# A nanobody against ribosome-binding factor A

The starting design was a nanobody that lay across a helix, a loop and a short strand of bacterial ribosome-binding factor A. All structures and outcomes described here were computed predictions, untested by experiment.

Target sequence: MAEGRRVKRYADLIKRVVSEVIEFKLNDPNKGMVTLTRVKVSPDLRIATIYYTVLGDEKQRAKTKEVLNRSRSFIRSEIKPFITSRWLPELRFFYDETMDYAERIDSLLKSIKNDADSEEE

Starting binder sequence: QLQLVESGGGLVQAGGSLRLSCTASGSIYSTGWFRQGPGKEREFVAYISSDDGSTYYADSVKGRFTISRDNAKNTLYLQMNSLKSEDTAVYYCAAKAYIGGNYSFVWGKGTRVTVSS

Predicted starting complex, target first:
């Protein structure tokens, strides 16, 4: 119970600080419009599994994957000042296949619905 | 609530030009243009990064389209030159925004561009 809440709070911290590094510090032109969807942290706090999505086609997805993978050490060093645990976790990036599909469909349906039956209409 | 409002769509002859605008009602970060043609999936067109303002383009529009941003007006532009029938689509503005402690994507309602031969 308490360990589970500690791990969850740590995952939320990782998500926040990694998101900030990607948005404001990672100056790679191929990163794309990236958003982190969720973070899972191992019970020993040594591995952070980071799920992301990126807007764009399959070519952009491949570029984003390459950028994040080769930037792991840079991102890890940039988050270090915010990490209070004894160990700085290894970062592993995975594309969020389920979030992209579900959110894309949801977003398009809301856009179409708003045009057709907006509260103002 | 953050809204993105597109304008500038319409009917244009092949080879012609058109300029799309997208005005945001609040703070946005990385932002870009996407499009969905008849019977096709939504595809990336162009985006401009929030970190250094660098621009990126899909291969299909590179050299013909120019994305730009006016931070003072909180407005994103897409200048479309040398238009082709393949460019016919609904064009959507998208932006990354910080909402409720998370970065999320926000979409506009779209503006239709029709390129006649």
């Amino acid at each position: 119970m308490a360990e589970g809440r500690r791990v969850k709070r740590y995952a939320d911290l990782i998500k926040r600080v990694v998101s900030e590094v990607i948005e404001f510090k990672l100056n790679d032109p191929n990163k794309g419009m990236v958003t982190l969807t969720r973070v899972k942290v191992s019970p020993d706090l040594r591995i952070a599994t980071i799920y992301y999505t990126v807007l764009g086609d399959e070519k952009q997805r491949a570029k984003t994957k390459e950028v994040l993978n080769r930037s792991r050490s840079f991102i890890r060093s940039e988050i270090k000042p915010f990490i209070t645990s004894r160990w700085l976790p290894e970062l592993r990036f995975f594309y969020d296949e389920t979030m992209d599909y579900a959110e894309r469909i949801d977003s398009l349906l809301k856009s179409i619905k708003n045009d057709a039956d907006s509260e103002e209409e | 609530q953050l809204q993105l409002v597109e304008s500038g769509g319409g009917l244009v002859q092949a080879g012609g030009s058109l300029r799309l605008s997208c005005t945001a009602s609040g703070s946005i970060y990385s932002t870009g243009w996407f499009r969905q043609g008849p019977g096709k999936e939504r595809e990336f067109v162009a985006y401009i990064s929030s970190d250094d303002g660098s621009t990126y383009y899909a291969d299909s529009v590179k050299g013909r389209f120019t994305i730009s941003r006016d931070n003072a007006k909180n407005t994103l532009y897409l200048q479309m030159n040398s238009l082709k029938s393949e460019d016919t689509a609904v064009y959507y503005c998208a932006a990354k925004a910080y909402i409720g402690g998370n970065y999320s994507f926000v979409w506009g309602k779209g503006t239709r561009v029709t390129v006649s031969s």

Numbering runs sequentially along each chain, without an antibody scheme, and residues belong to the binder unless labelled as the target's.

At the helix, Tyr29 rested against target Glu23 and Phe24, and Tyr103 against target Ser19 and Glu20. Target Glu23 also took a hydrogen bond from Ser50 and formed a salt bridge with Lys96. Nearby, Phe34, Tyr47, Phe105 and Trp107 covered a largely nonpolar patch around target Met33 and Leu55.

## The helix around target Glu23 and its neighbouring patch

The first mutant carried serine in place of Thr31 and tryptophan in place of Tyr103, and predicted binding went up. Position 31 only grazed target Met33 either way. Trp103 gave up the tyrosine's hydrogen bond to target Glu20 but lay against target Ser19, Glu23 and Phe24. The broader ring may have covered the helix better, although neither replacement was tested alone. This mutant became the current lead.

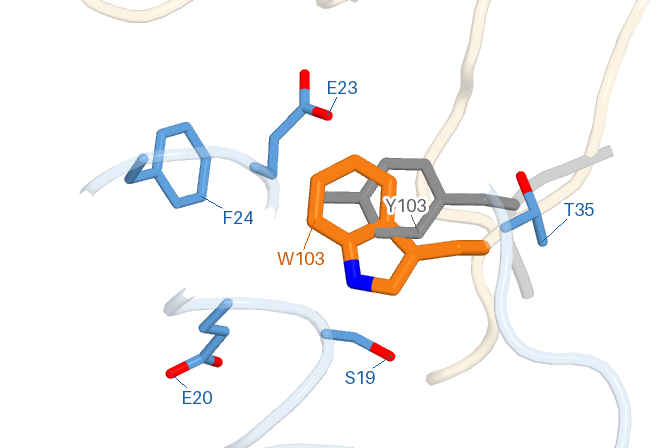
Tryptophan (orange) in place of Tyr103 (gray), with target Ser19, Glu20, Glu23 and Phe24 in blue. The close-ups each come from a single predicted structure, whose polar contacts are dashed; the discussion ignores those that don't recur across predictions.

The mutant with methionine in place of Tyr29 and tyrosine in place of Lys96 was predicted to bind far worse. It could not be placed reliably on the target. In the lead, Tyr29 touched target Phe24, while Lys96 paired with target Glu23 and bonded to the backbone of target Val34. A rigid phenol may have fitted poorly where the flexible lysine had reached.

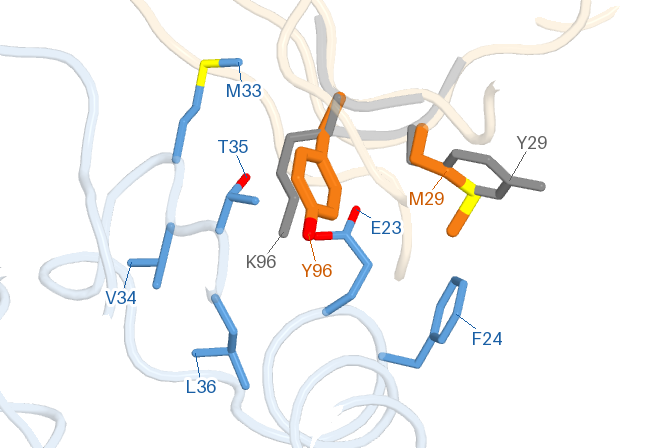
Tyrosine in place of Lys96 and methionine in place of Tyr29, laid onto the earlier pose beside target Glu23, Phe24 and Val34.

With leucine in place of Ser30 and phenylalanine in place of Asp52, the binder was expected to hold the target far less firmly. No dependable arrangement emerged. Asp52 had only brushed target Asn27, but Ser30 had bonded to target Glu23 through both backbone and hydroxyl. Leucine offers a carboxylate no side-chain donor, which may explain part of the loss.

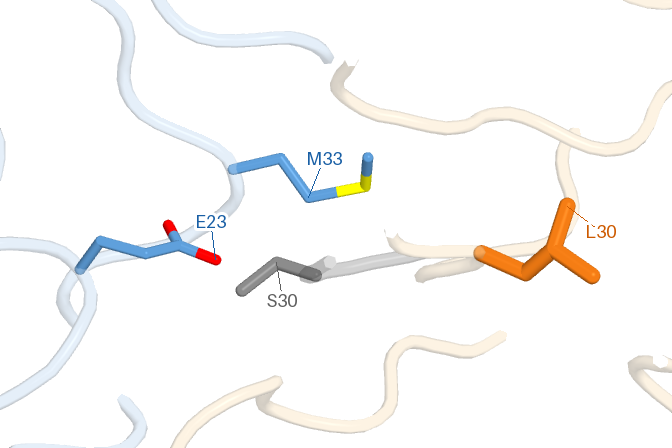
Leucine in place of Ser30, laid onto the earlier pose near target Glu23 and Met33.

Alanine in place of Ser30, phenylalanine in place of Tyr98 and leucine in place of Phe105 appeared to impair modelled binding severely. The binder's position became uncertain. Tyr98 had scarcely reached target Arg16, so the likelier costs were the Ser30 hydroxyl and the Phe105 ring, which had spanned target Met33, Val34, Thr35 and Leu55.

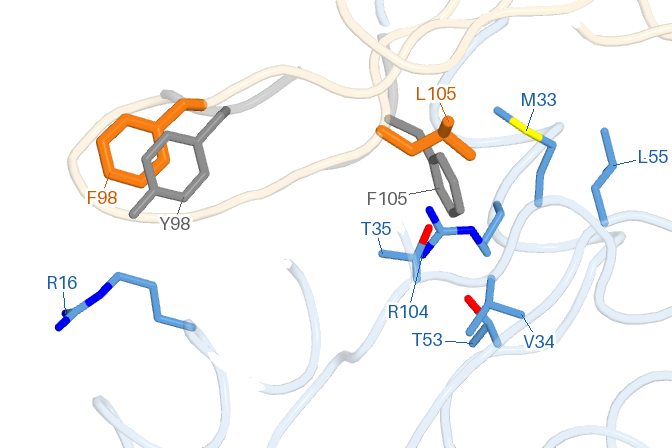
Leucine in place of Phe105 and phenylalanine in place of Tyr98, with target Arg16, Met33, Thr35 and Leu55.

Given valine in place of Ser31, leucine in place of Ala94 and histidine in place of Trp103, the model expected greatly diminished binding. It found no convincing complex. Ser31 and Ala94 had both skimmed target Met33, where larger side chains might crowd the interface, and histidine offered the helix less surface than tryptophan.

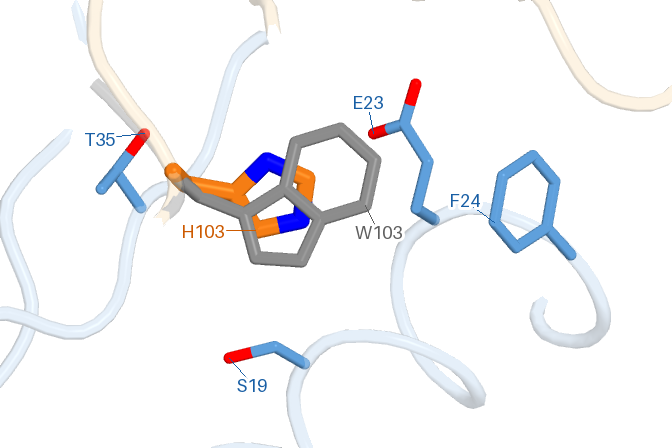
Histidine in place of Trp103, laid onto the earlier pose against target Ser19, Glu23 and Phe24.

The model suggested that tyrosine in place of Ser30 and arginine in place of Ser31 left affinity far lower than before. The new contacts could not be read with confidence. Tyrosine retained a hydroxyl, but probably held it too far out to reproduce the bond from Ser30 to target Glu23.

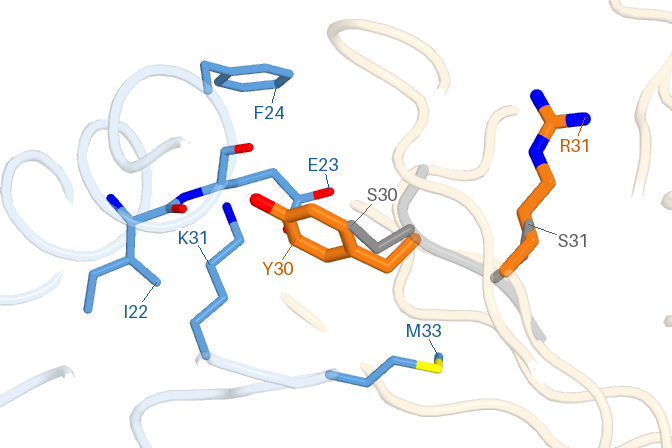
Tyrosine in place of Ser30 and arginine in place of Ser31, laid onto the earlier pose near target Glu23, Lys31 and Met33.

For valine in place of Tyr47 and histidine in place of Trp103, predicted binding went sharply down. No reliable placement was found. Tyr47 had covered target Gly32 and Met33 and bonded to the backbone of that glycine, while Trp103 had covered the helix. Shrinking both presumably weakened separate parts of the interface at once.

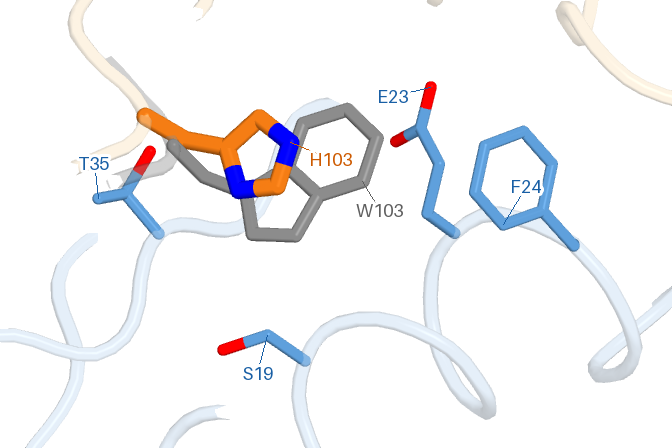
Histidine in place of Trp103, with target Ser19, Glu23, Phe24 and Thr35.

## The loop at target Asn27 and the strand at target Thr35

The mutant with serine in place of Asp51, alanine in place of Lys96 and phenylalanine in place of Trp103 was predicted to bind better. Ser51 kept the contact with target Phe24 and added hydrogen bonds to target Asn27, Lys31 and the Leu26 backbone. Phe103 lay along the helix, Tyr29 gained contact with target Glu23, and Asp52 settled against target Asn27. Together these changes apparently outweighed the salt bridge lost at position 96. All three replacements entered the current lead.

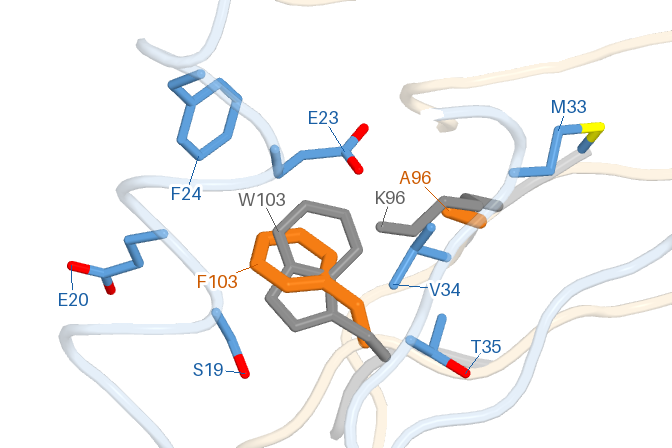
Phenylalanine in place of Trp103 and alanine in place of Lys96, with target Ser19, Glu20, Glu23, Phe24 and Val34.

With aspartate in place of Ser30 and glycine in place of Asp52, the modelled binder held the target far less firmly. Its position was poorly defined. Aspartate would put a negative charge beside target Glu23, where serine had donated a hydrogen bond, and glycine removed the side chain that met target Asn27.

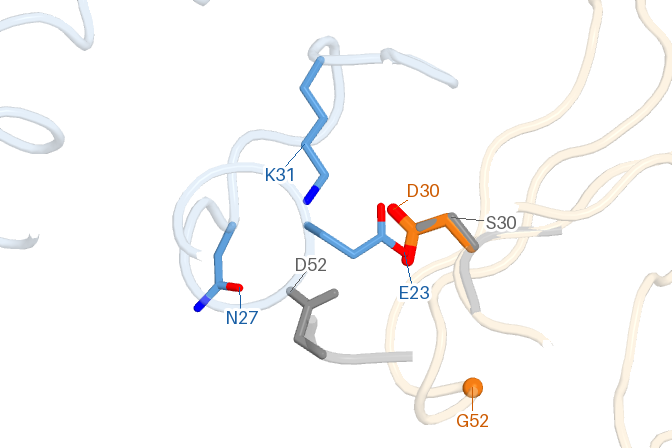
Aspartate in place of Ser30 and glycine in place of Asp52, laid onto the earlier pose near target Glu23, Asn27 and Lys31.

Histidine in place of Ala96 and tryptophan in place of Phe103 appeared to improve computed binding greatly. Alanine had hardly reached target Glu23, whereas His96 hydrogen-bonded to target Glu23, Thr35 and the Val34 backbone. Trp103 covered target Ser19, Glu23 and Phe24, and its backbone bonded to target Thr35. The compact imidazole, able to donate and accept hydrogen bonds, seemed well suited to bridging helix and strand. The pair was carried forward into the current lead.

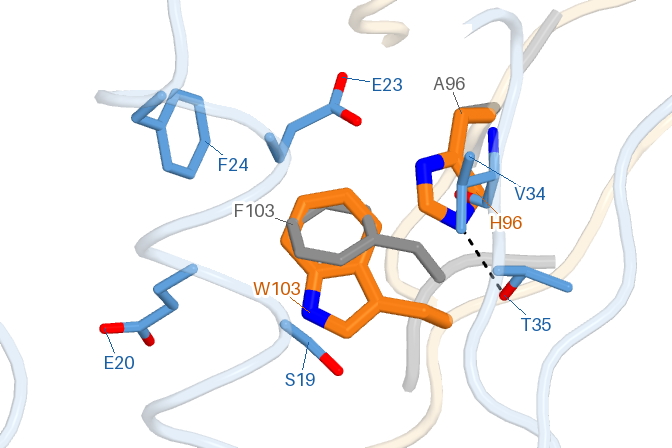
Tryptophan in place of Phe103 and histidine in place of Ala96, with target Ser19, Glu23, Phe24, Val34 and Thr35.

## The surface from target Phe24 to Met33

Given isoleucine in place of Tyr47 and arginine in place of Ser50, expected binding was much diminished. Ile47 still touched target Gly32 and Met33 but lacked the tyrosine's bond to the target Pro29 backbone. Arg50 leaned on target Phe24 instead of bonding to target Glu23 as serine had, so an opposite charge did not guarantee a salt bridge. Backbone bonds from Ser51 to target Glu23 and from Trp103 to target Thr35 also disappeared.

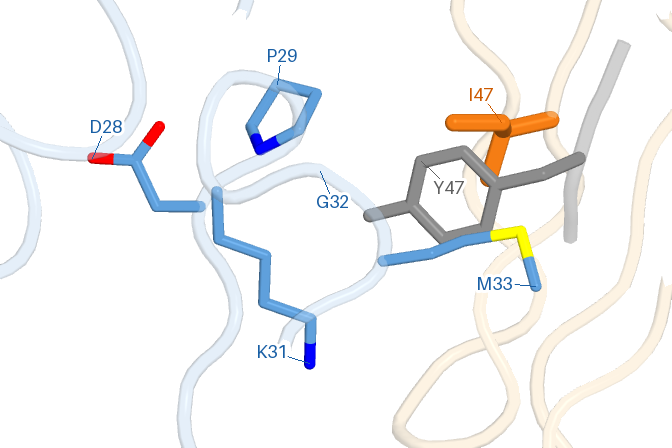
Isoleucine in place of Tyr47, with target Pro29, Gly32 and Met33.

The model suggested that phenylalanine in place of Tyr29 and alanine in place of Ser31 left affinity about where it was. Phe29 met target Glu23 and Phe24 as tyrosine had, and position 31 stayed at the fringe of target Met33. Neither hydroxyl seemed important, and the current lead was kept.

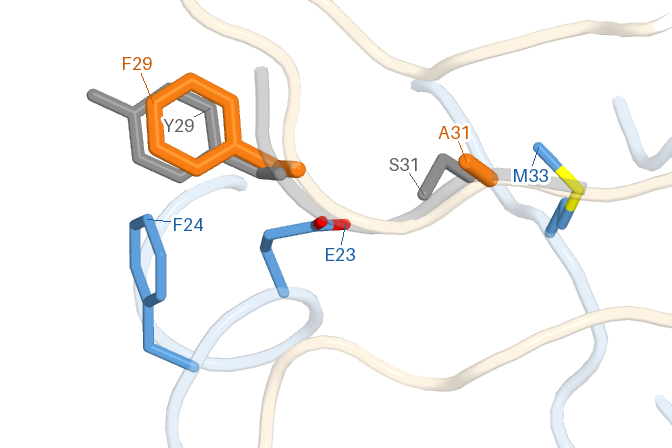
Phenylalanine in place of Tyr29 and alanine in place of Ser31, with target Glu23, Phe24 and Met33.

## The junction of helix, loop and strand

For glycine in place of Asp52 and lysine in place of His96, predicted binding went down. Lys96 formed a salt bridge with target Glu23 and kept the bond to the target Val34 backbone, but lacked histidine's hold on target Thr35. Gly52 lost touch with target Asn27. The binder shifted, gaining contacts with target Lys63 and Thr53 while Ser50 and Ser51 lost their bonds to the target Glu23 backbone.

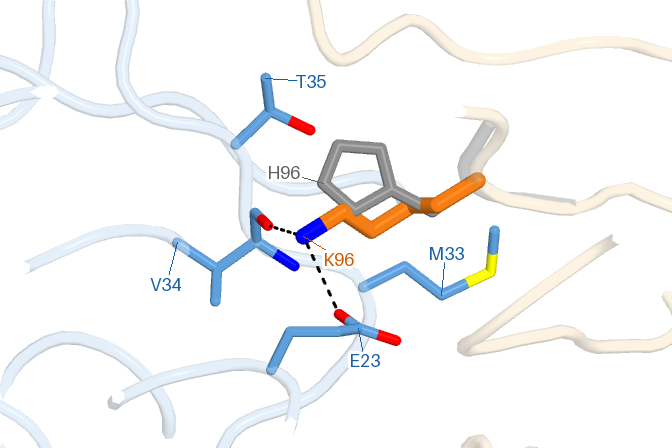
Lysine in place of His96, with the old binder laid onto the new pose beside target Glu23, Met33, Val34 and Thr35.

The mutant with glycine in place of Ser51 and tyrosine in place of both His96 and Trp103 was predicted to bind far worse. No trustworthy complex resulted. The original residues had all touched target Glu23 while also reaching the loop or strand, so several supports were probably disturbed together.

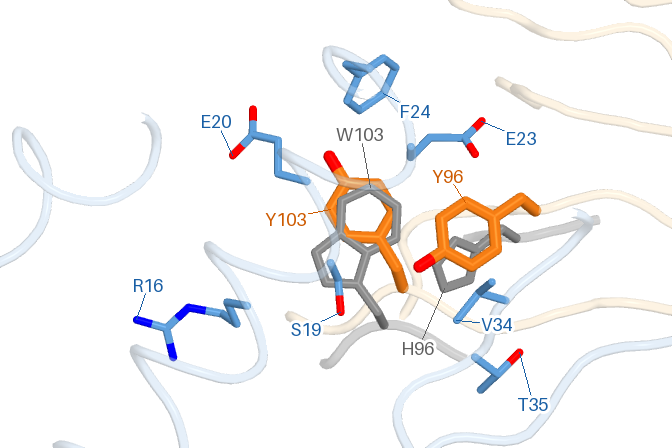
Tyrosine in place of both Trp103 and His96, with target Ser19, Glu23, Phe24, Val34 and Thr35.

With isoleucine in place of Tyr47 and arginine in place of Ser49, the binder was expected to hold the target much less firmly. Ile47 retained only the contact with target Met33. Arg49 bonded to the backbone of target Asn27 and Asp28, but brought its positive charge close to target Lys31, which serine had merely grazed. Ser51 lost its bonds to the backbone of target Glu23 and Leu26, suggesting that the new contacts came at the expense of existing ones.

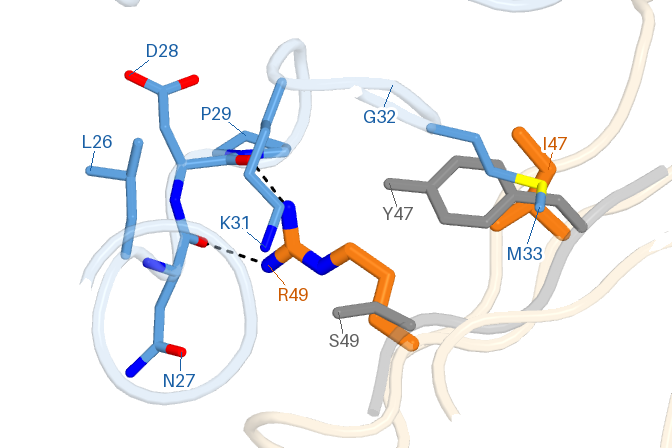
Isoleucine in place of Tyr47 and arginine in place of Ser49, with target Asn27, Asp28, Pro29, Lys31 and Met33.

Alanine in place of His96 and proline in place of Ser104 appeared to impair predicted binding. Alanine could not make histidine's hydrogen bonds, and proline lost the serine's faint contact with target Thr35. Asn102 gained a bond to target Lys15, but the backbone link between Ser51 and target Glu23 was gone. Proline may also have constrained the binder's loop.

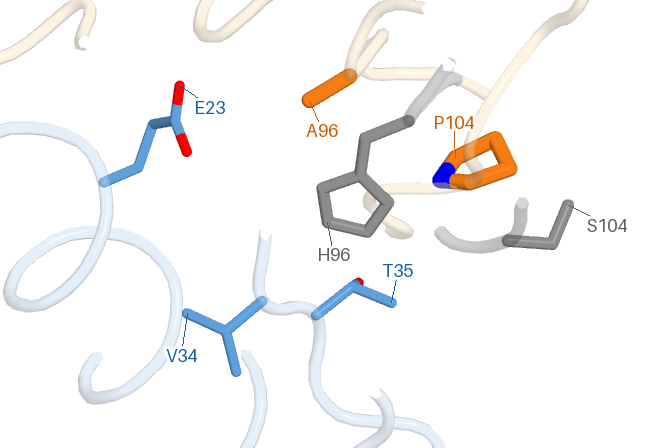
Alanine in place of His96 and proline in place of Ser104, with target Glu23, Val34 and Thr35.

Given glycine in place of Asp52 and alanine in place of His96, the model expected sharply diminished binding. The histidine's bonds and the Asp52 contact with target Asn27 vanished, and the binder shifted, loosening Ser50 and Ser51 from the helix. The earlier mutant with Gly52 and Lys96 had suffered less, plausibly because lysine still bonded to target Glu23 and Val34.

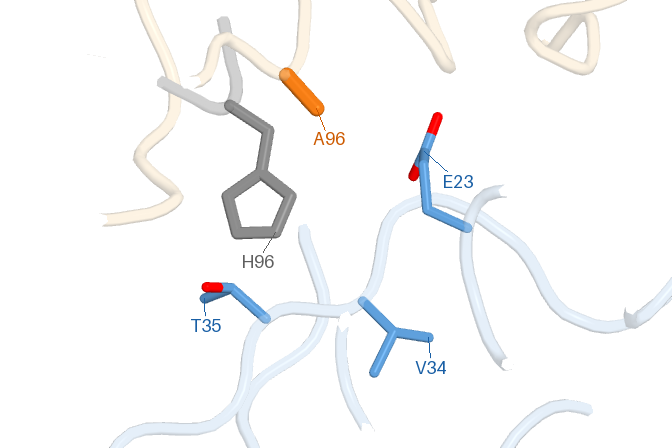
Alanine in place of His96, with target Glu23, Val34 and Thr35.

The model suggested that tyrosine in place of Trp103 and tryptophan in place of Phe105 left affinity far lower than before. Tyr103 touched target Glu20 but lost target Glu23 and the backbone bond to target Thr35. Trp105 kept the phenylalanine's contacts and itself bonded to target Thr35, while His96 lost its packing there and its bond to target Val34. The larger ring may have displaced the histidine. Ser51 also lost its backbone bond to target Glu23.

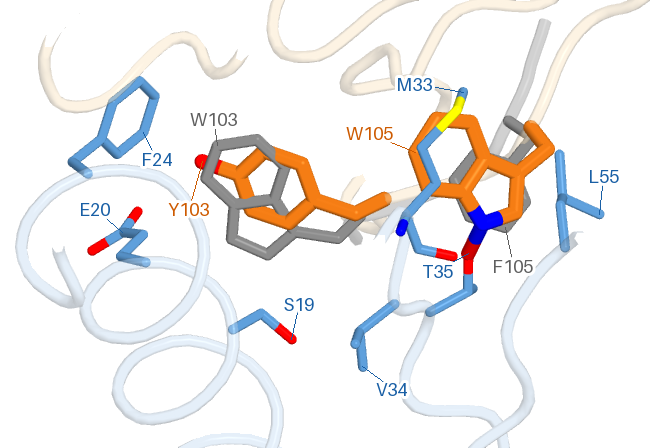
Tryptophan in place of Phe105 and tyrosine in place of Trp103, with target Ser19, Phe24, Met33, Thr35 and Leu55.

## The whole interface

The best design differed from the start by serine in place of Thr31, serine in place of Asp51, histidine in place of Lys96 and tryptophan in place of Tyr103. It was predicted to bind far better than the starting design, with a confidently modelled interface.

Final binder sequence: QLQLVESGGGLVQAGGSLRLSCTASGSIYSSGWFRQGPGKEREFVAYISSSDGSTYYADSVKGRFTISRDNAKNTLYLQMNSLKSEDTAVYYCAAHAYIGGNWSFVWGKGTRVTVSS

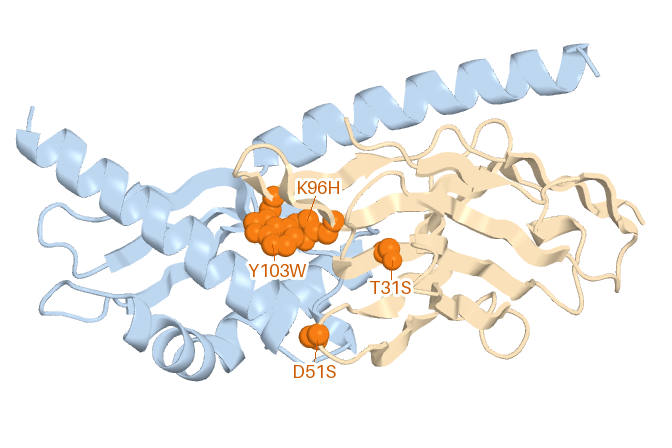
The final complex, with the target pale blue, the binder pale orange and the side chains that differ from the start as orange spheres.

The predictions favored a binder that surrounded target Glu23 with compact hydrogen-bonding groups: serines at 30, 50 and 51, and a histidine at 96 that also reached target Val34 and Thr35. Around this polar centre they favored aromatic surfaces, with Trp103 and either tyrosine or phenylalanine at 29 on the helix, Tyr47 on the loop, and Phe105 over target Met33 and Leu55. Asp52 beside target Asn27 seemed worth keeping, and a small residue sufficed at 31.

The predictions disfavored mutants with bulk or negative charge at 30, arginine at 49 or 50, aliphatic residues at 47, glycine at 52, tyrosine at 96, histidine at 103, or leucine or tryptophan at 105. Because these replacements always came with others, each individual preference remained an inference.